User: The target is a DUF4145 domain-containing protein from Rhodobacterales.

Target sequence: MMRRLAEVLIIDAYTFRSADDLIRDGDGNLKMMNGLLNEIKSGRTFKLSRNAPKFLEDLKLLGDTAAHSRNYITKKRDIDEFSLKFRMLIEELINLS

Starting antibody Fv, with VH and VL each numbered sequentially: VH: EVQLQESGPSLVKPSQTLSLTCSVTGDSISRKGWSWIRKFPGNKLEYMGYINKYGITNYHPSLKSRISITRDTSKNQYYLQLNSVTTEDTATYYCASQPGDVWGAGTTVTVSS VL: DIVLTQSPATLSVTPGDSVSLSCRASQSVGSALHWYQQKSHESPRLLIKYASRLLSGIPSRFSGSGSGTDFTLSINSVETEDFGMYFCQQGYDEPFTFGGGTKLEIK

Folding the sequences together gives this model.
């Protein structure tokens, strides 16, 4: 859910710039999260805040392991910090879209 | 085929507000971002700002205190307001789609007493 | 603001010549550098996006190269319809900015 929202906004940011060909594979299909992350971290299309690439990695990692592992976020304080970082990321991406 | 057309006054007095309309045909303005760019005498281009598909605006910092970009999706139009104009705002004003692949014809605005 | 410096300011050539126009950024813009043509009494026309990606309908004699801070627009065998102004524009960081332009004129 959170991961899909970030993916949609990354796609919108690239589409806004007519750079959506950079987020497609050789068959013309949109890249999945790992491919989107690699592209956005390249830094070739637009400037990101220094925290955004780091948090995108955290979000990807959570999605890859979260179905069967709950230890990544174990305390209420950790949940609150994650929620804040997620809101900051979404706000940045929507302004880039 | 997307087409853009600017409309508004060609002459504005100093200290007044410049108001321009961009009429868009061939696509819905809610599907894309839209920009205002101006060209000064002497061939200098300035990217004034844009409104994205979510209705969020971004403005050149030098204009931020006096610029407004808005849209009306029911009329398929978006607008520029530039308050407190001076002779330095004399330019040809263009509306354009993001990322700049479709432009209006441009409208020349002179700010003069 | 990222400053784009175009050189030369004016380039006088005969049709059939091949030319290169330079655009230099004050800081890296990655590949987010775009080239526009503007002929007299016309709106700007996007030629190349993201340094090297030619837009549909633009003649193949136009090409672009570069990344980071140094970019080049090349025109192989200039034709009479190519004379006019050429602008680079960065879309990397806000505010988006244009270069000062290069005038391509007939010798």
């Amino acid at each position: 859910m959170m991961r899909r929202l970030a993916e949609v906004l990354i796609i919108d940011a690239y589409t806004f710039r007519s750079a959506d060909d950079l987020i497609r594979d050789g068959d013309g299909n949109l890249k999945m999260m790992n491919g989107l992350l690699n592209e956005i971290k390249s830094g070739r299309t637009f400037k990101l805040s220094r925290n955004a690439p780091k948090f995108l990695e955290d979000l990807k990692l959570l999605g890859d392991t979260a179905a069967h592992s709950r230890n990544y976020i174990t305390k209420k304080r950790d949940i609150d910090e994650f929620s804040l970082k997620f809101r900051m990321l979404i706000e940045e991406l929507i302004n880039l879209s | 085929e997307v087409q853009l057309q600017e409309s508004g006054p060609s002459l504005v007095k100093p200290s007044q507000t410049l108001s321009l309309t961009c009429s868009v045909t061939g696509d819905s303005i809610s599907r894309k971002g839209w920009s205002w760019i101006r060209k000064f005498p002497g061939n200098k281009l300035e990217y004034m700002g844009y409104i994205n598909k979510y209705g969020i605006t971004n403005y050149h910092p030098s204009l931020k205190s006096r610029i407004s970009i808005t849209r009306d999706t029911s009329k398929n139009q978006y607008y520029l307001q530039l308050n407190s104009v001076t002779t330095e705002d004399t330019a040809t004003y263009y509306c354009a789609s993001q990322p700049g692949d479709v432009w209006g014809a441009g409208t020349t605005v002179t700010v003069s007493s | 603001d990222i400053v784009l410096t175009q050189s030369p300011a004016t380039l006088s050539v005969t049709p059939g010549d091949s030319v290169s126009l330079s655009c230099r950024a004050s800081q890296s813009v990655g590949s987010a550098l775009h080239w526009y043509q503007q002929k007299s009494h016309e709106s700007p026309r996007l030629l190349i996006k993201y340094a090297s990606r030619l837009l549909s309908g633009i003649p193949s004699r136009f090409s672009g190269s570069g990344s980071g801070t140094d970019f080049t627009l090349s025109i192989n065998s200039v034709e009479t319809e190519d004379f006019g102004m050429y602008f680079c524009q960065q879309g990397y960081d806000e505010p988006f900015t244009f270069g000062g332009g290069t005038k391509l004129e007939i010798k």

Expert: All structures and effects on binding here are a model's predictions, plausible estimates rather than measurements.

User: The first step changes VH isoleucine 56 to threonine. The isoleucine rests against target Ile94. What happens?

Expert: Predicted affinity is about the same, so the starting design stays. Thr56 only grazes target Ile94 and Asn95, which suggests that the isoleucine's packing contributes little.

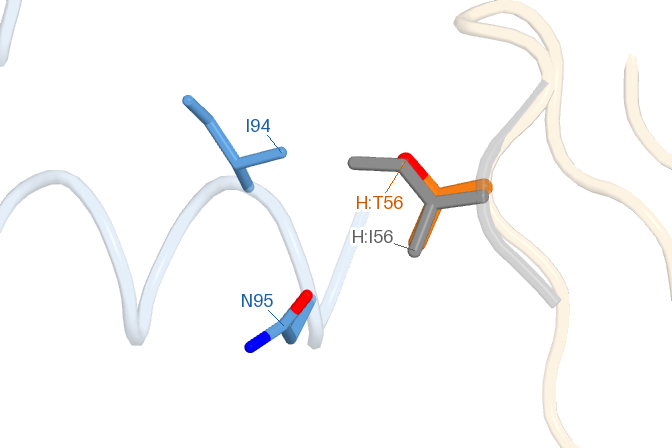
VH isoleucine 56 to threonine near target Ile94 and Asn95, with the old side chain gray, the new one orange and target residues blue. Dashes in these pictures mark polar contacts in a single prediction; the text counts only contacts that most of the models share.

User: What about changing that same VH isoleucine 56 to arginine?

Expert: Computed binding is again essentially unchanged, and isoleucine stays. Arg56 lies against target Ile94 and hydrogen-bonds to Asn95, but that bond may only repay the cost of ordering a flexible side chain.

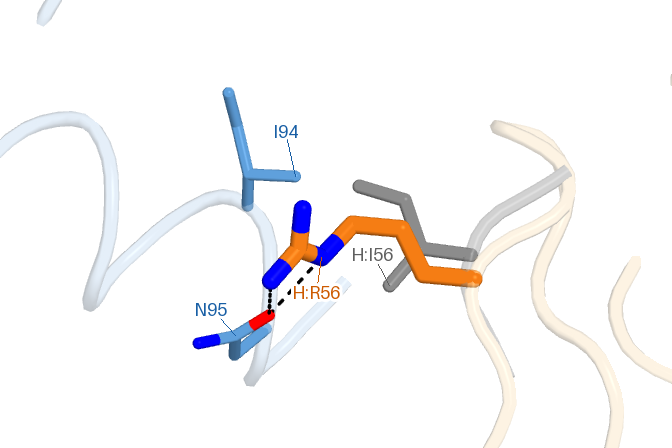
VH isoleucine 56 to arginine, with target Ile94 and Asn95.

User: Next is VL alanine 32 to asparagine. The alanine makes a backbone-to-backbone hydrogen bond with target Arg44.

Expert: Predicted affinity rises sharply, making this the best design so far. Asn32 hydrogen-bonds to the backbone of target Thr45 instead, and its short polar side chain probably suits this loop. Elsewhere, VH Asp101 gains a hydrogen bond to target Ser18, VL Tyr50 reaches target Leu22, and VH Lys53 replaces VH Tyr50 against target Phe16, so a wider adjustment may contribute.

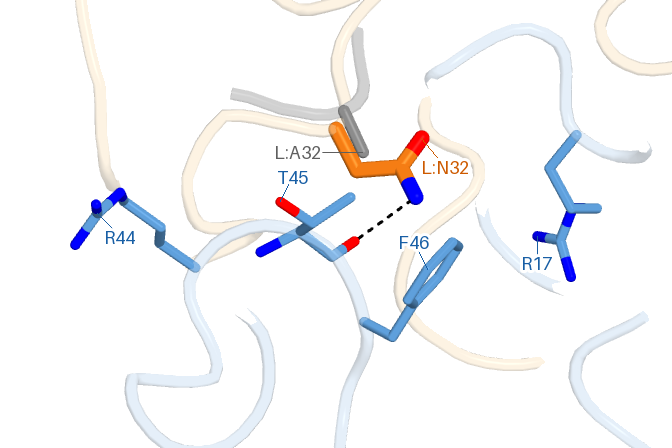
VL alanine 32 to asparagine, with target Arg17, Arg44, Thr45 and Phe46.

User: With that residue bonded to the target's Thr45 backbone, what does VL asparagine 32 to tyrosine do?

Expert: It gives a far poorer predicted binder, so Asn32 stays. The complex cannot be placed with confidence; perhaps the ring is too large for the space beside the loop.

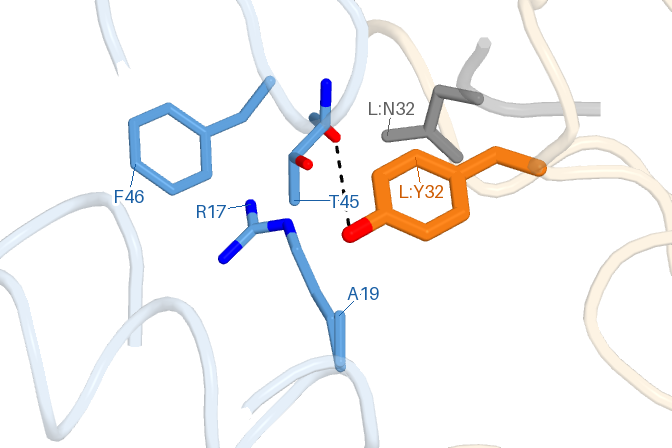
VL asparagine 32 to tyrosine, with target Arg17, Ala19, Thr45 and Phe46.

User: This step pairs VH proline 99 to alanine with VL tyrosine 50 to proline. Pro99 sits against target Ser18, while Tyr50 hydrogen-bonds to the target's Arg17 backbone and touches Ala19, Leu22 and Thr45.

Expert: Computed binding goes down steeply, and neither edit is kept. VH Ala99 only brushes target Phe16, and VL Pro50 meets target Ser18, which loses its hydrogen bonds to VH Asp101 and VL Lys49. Losing the tyrosine's broad contact is a plausible cause, but the two edits cannot be separated.

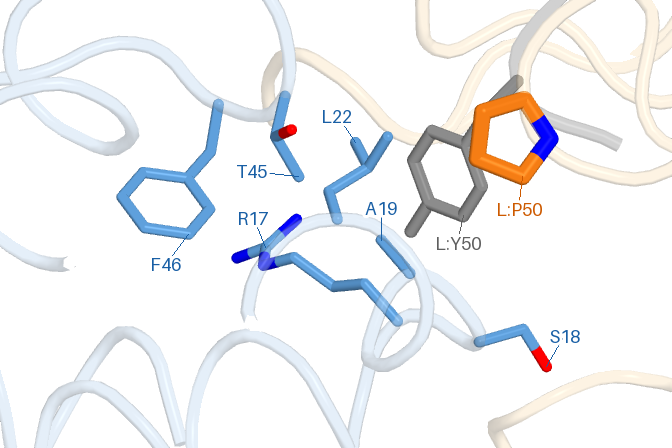
VL tyrosine 50 to proline, with target Arg17, Ser18, Ala19, Leu22, Thr45 and Phe46.

User: And VH proline 99 to histidine alone, at that contact with target Ser18?

Expert: Predicted affinity is much lower, so proline remains. No reliable binding arrangement emerges. Histidine may crowd the target, or the CDR-H3 loop may need proline's rigidity.

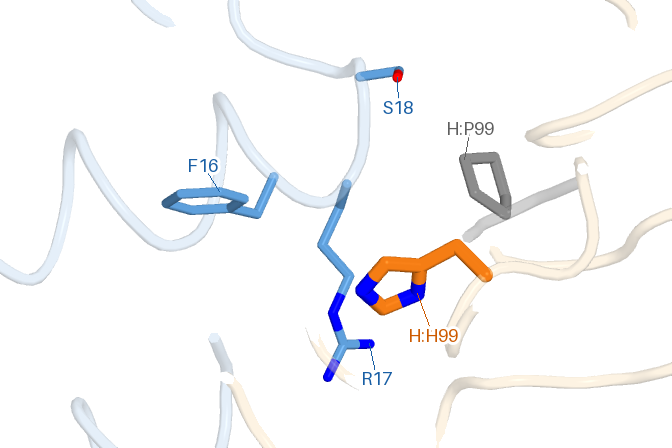
VH proline 99 to histidine, with target Phe16, Arg17 and Ser18.

User: VH Asn52 hydrogen-bonds to the target's Ile94 backbone and touches Ser97. How does asparagine 52 to glycine fare?

Expert: It is predicted to impair binding severely and is dropped. The model settles on no trustworthy pose. Glycine removes the amide and adds flexibility, which probably loosens the hold on the target's C-terminal end.

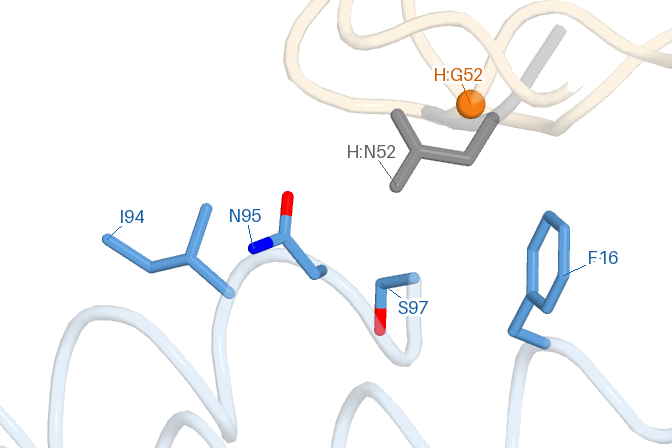
VH asparagine 52 to glycine, with target Phe16, Ile94, Asn95 and Ser97.

User: Now two VH edits come together, isoleucine 29 to serine and glutamine 98 to arginine. Ile29 has no consistent target contact, and Gln98 only skims target Phe16, Arg17 and Ser18.

Expert: This is a better predicted binder, and both edits enter the best design so far. Ser29 still makes no consistent contact. Arg98 lies against target Arg17 and Ser97 and hydrogen-bonds to the Ser97 backbone, while VH Lys32 gains contact with target Phe16. These gains may outweigh the repulsion between the arginines and the loss of VH Asp101's bond to target Ser18, though neither edit can be credited alone.

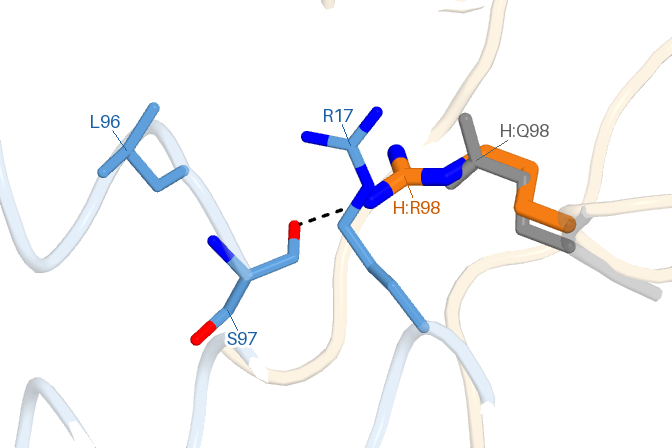
VH glutamine 98 to arginine, with target Arg17, Leu96 and Ser97.

User: What about VH tyrosine 50 to methionine? This tyrosine has only a glancing contact with target Asn95.

Expert: Predicted affinity falls a long way, and tyrosine stays. Met50 does make contact with target Phe16, so the contacts do not explain the loss. The ring may support the shape of the antibody's binding surface.

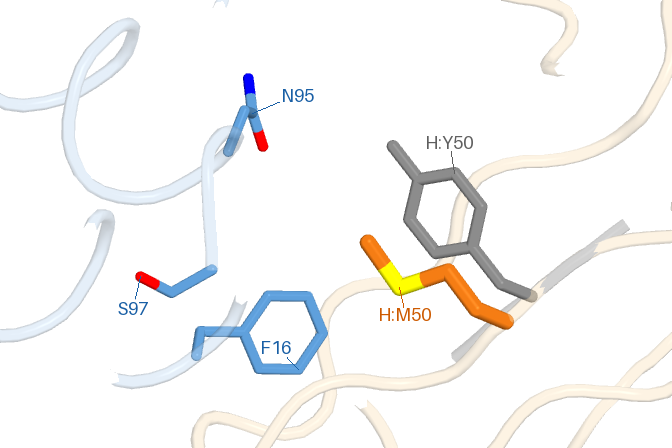
VH tyrosine 50 to methionine, with target Phe16, Asn95 and Ser97.

User: VH Ile56 now rests against target Ile94 and Asn95. What follows from isoleucine 56 to phenylalanine?

Expert: The result is a much poorer predicted binder and is set aside. Its pose is uncertain. Since threonine and arginine are tolerated, albeit in the starting design, the trouble may be the ring's rigid bulk.

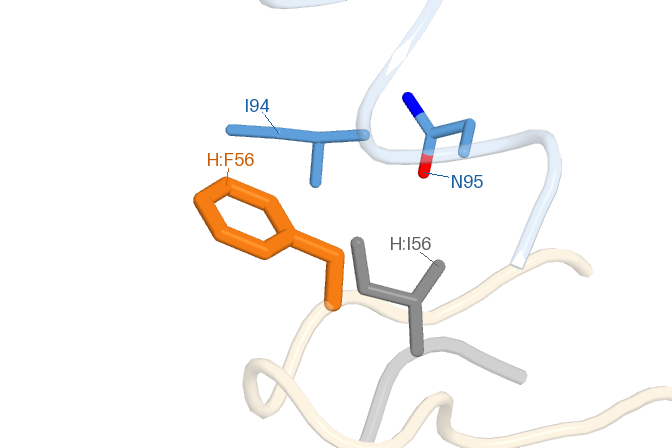
VH isoleucine 56 to phenylalanine, with target Ile94 and Asn95.

User: The next step combines VH lysine 53 to glutamate and VL tyrosine 92 to leucine. Lys53 forms a salt bridge with target Asp12 and touches Phe16. Tyr92 covers target Gly43, Thr45, Phe46 and Lys47 and hydrogen-bonds to the Gly43 backbone.

Expert: Computed binding goes far down, so both are discarded. There is no dependable pose to inspect. Glutamate would probably repel target Asp12, and leucine lacks tyrosine's reach and hydroxyl; either or both could be responsible.

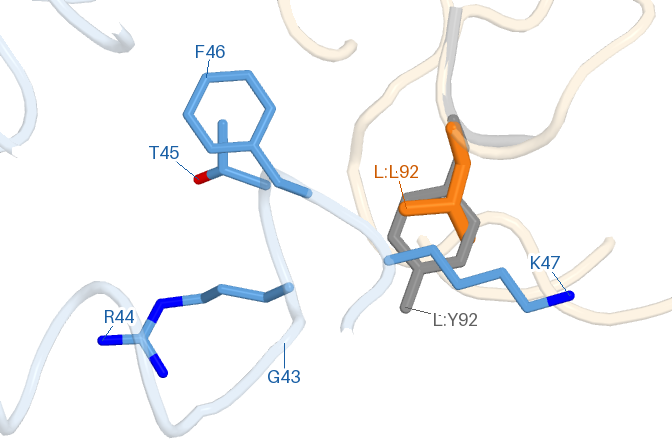
VL tyrosine 92 to leucine, laid onto the earlier design's pose, with target Gly43, Arg44, Thr45, Phe46 and Lys47.

User: VL Asn32 still bonds to the target's Thr45 backbone. What does asparagine 32 to glycine do?

Expert: Predicted affinity is far lower, and Asn32 is retained. Gly32 hardly reaches target Arg44 and Thr45, and VH Lys32 and Lys53 both lose contact with target Phe16. With alanine, glycine and tyrosine all behind it, asparagine seems to offer a polar group at a suitable length.

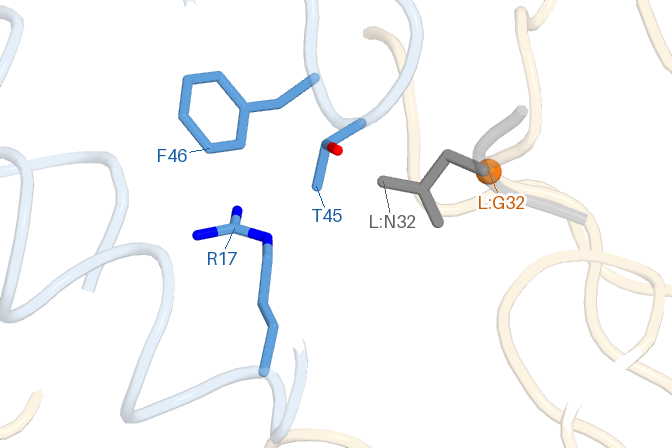
VL asparagine 32 to glycine, with target Arg17, Thr45 and Phe46.

User: And VH arginine 98 to glycine? The arginine touches target Arg17 and Ser97, bonding to the latter's backbone.

Expert: This edit is predicted to impair binding greatly, so arginine stays. Gly98 has just a faint contact with target Phe16, and VL Gly91 loses its hydrogen bond to target Arg17. The arginine's reach appears useful, although glycine may also make the loop too mobile.

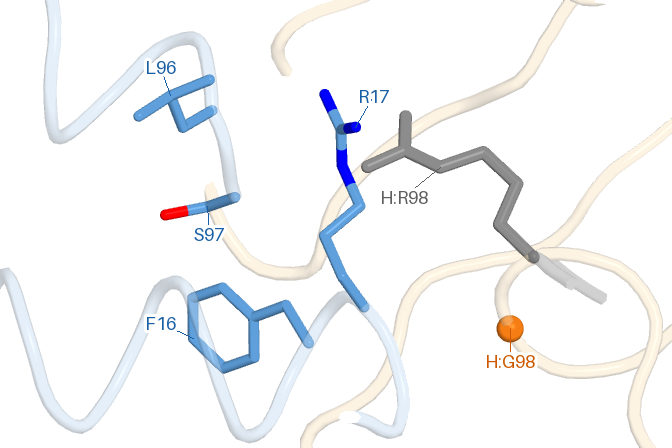
VH arginine 98 to glycine, with target Phe16, Arg17, Leu96 and Ser97.

User: Consider VL tyrosine 50 to valine with VL glycine 91 to glutamate. Tyr50 bonds to the target's Arg17 backbone and touches Ala19 and Thr45. Gly91 bonds to target Arg17 through its own backbone.

Expert: Predicted affinity falls heavily, and the pair is not carried forward. Glu91 keeps the backbone bond. Val50 touches target Ala19 and Leu22 but lacks the Arg17 bond and Thr45 contact, and the VH contacts around target Phe16 rearrange. The missing tyrosine may matter, but so may the glutamate's added bulk and charge.

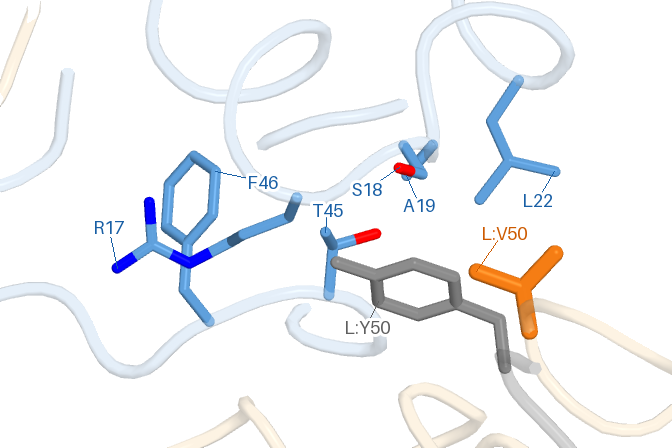
VL tyrosine 50 to valine, with target Arg17, Ser18, Ala19, Leu22, Thr45 and Phe46.

User: What about VH lysine 32 to phenylalanine plus VL glycine 30 to tyrosine? The lysine lies against target Phe16, and the glycine just grazes target Arg44.

Expert: Together they make a far poorer predicted binder, and neither is adopted. The placement is too uncertain to assign contacts. Either ring could crowd the interface or distort its own loop.

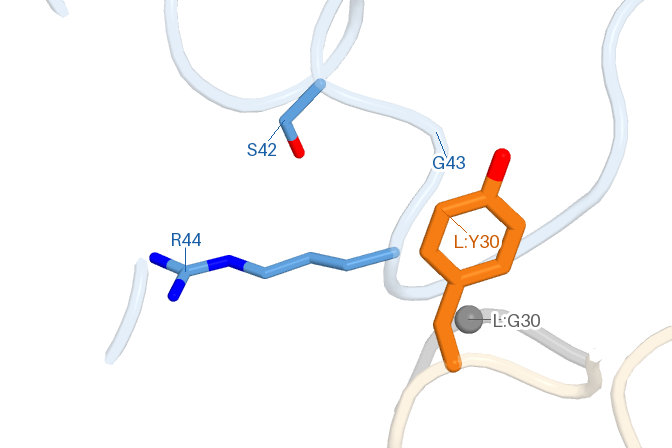
VL glycine 30 to tyrosine, with target Ser42, Gly43 and Arg44.

User: VH Tyr54 hydrogen-bonds to target Asp12 and touches Ile94 and Ser97. What happens with tyrosine 54 to phenylalanine?

Expert: Computed binding goes down sharply, so tyrosine remains. Phe54 still touches target Ile94 and Ser97 and adds Leu9, but cannot bond to Asp12. Only the hydroxyl is removed, which suggests that this hydrogen bond is important.

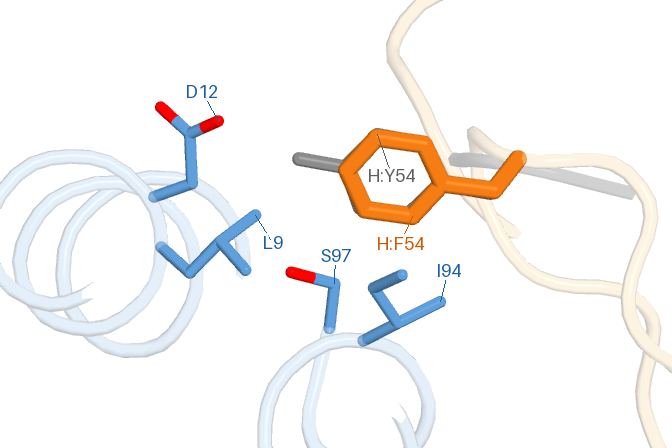
VH tyrosine 54 to phenylalanine, with target Leu9, Asp12, Ile94 and Ser97.

User: And VL aspartate 93 to valine? The aspartate lies against target Lys47 in a salt bridge.

Expert: Predicted affinity holds roughly level, and the best design so far keeps aspartate. Val93 scarcely meets target Lys47, while VL Tyr50 regains target Leu22. The salt bridge seems dispensable, perhaps because water competes for both charges.

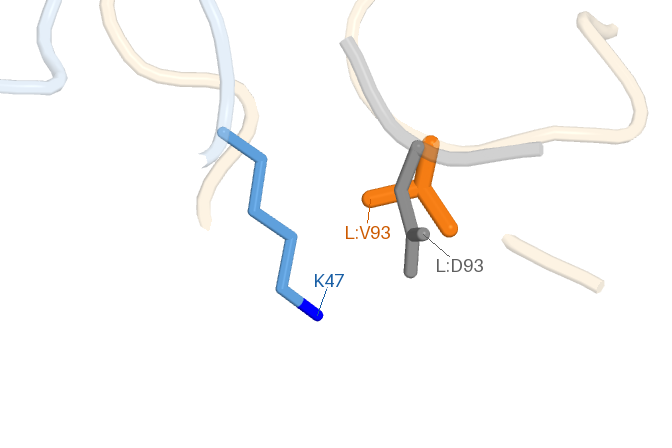
VL aspartate 93 to valine, with target Lys47.

User: Which design is best overall, and what does this target want from a binder?

Expert: The best carries VL alanine 32 to asparagine, VH isoleucine 29 to serine and VH glutamine 98 to arginine. Its predicted affinity is far higher than the starting design's, and its interface is modelled with confidence.

Final sequence: VH: EVQLQESGPSLVKPSQTLSLTCSVTGDSSSRKGWSWIRKFPGNKLEYMGYINKYGITNYHPSLKSRISITRDTSKNQYYLQLNSVTTEDTATYYCASRPGDVWGAGTTVTVSS VL: DIVLTQSPATLSVTPGDSVSLSCRASQSVGSNLHWYQQKSHESPRLLIKYASRLLSGIPSRFSGSGSGTDFTLSINSVETEDFGMYFCQQGYDEPFTFGGGTKLEIK

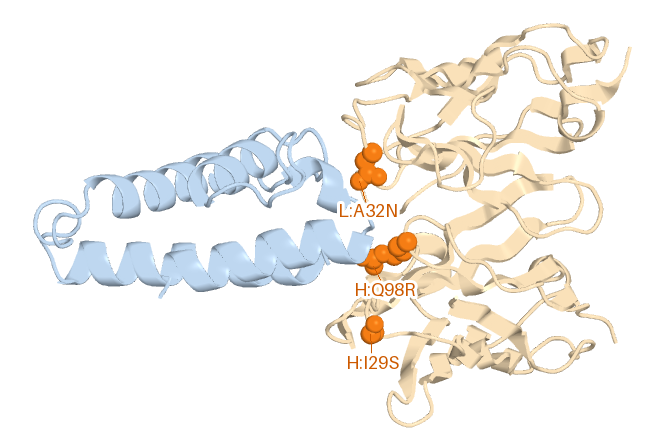
The whole final complex, with the target pale blue, the binder pale orange and side chains that differ from the start as orange spheres.

The predictions favor hydrogen bonds to the target's backbone, backed by close packing. That means a compact amide at VL 32 for target Thr45, another at VH 52 for target Ile94 and Ser97, and a long arginine at VH 98 reaching target Ser97. They also favor tyrosine at VH 54, with its hydroxyl on target Asp12, along with proline at VH 99 and tyrosine at VH 50.

VL Tyr50 and Tyr92 spread their rings across the target, VH Lys53 pairs with target Asp12, and VH Lys32 rests on target Phe16. All look worth keeping, though the evidence comes from paired edits. VL 93 can do without its charge, and VH 56 accepts isoleucine, threonine or arginine. The predictions disfavor aromatic rings at VL 32, VH 56 and VH 99, and glycine in place of the hydrogen-bonding residues at VL 32, VH 52 and VH 98.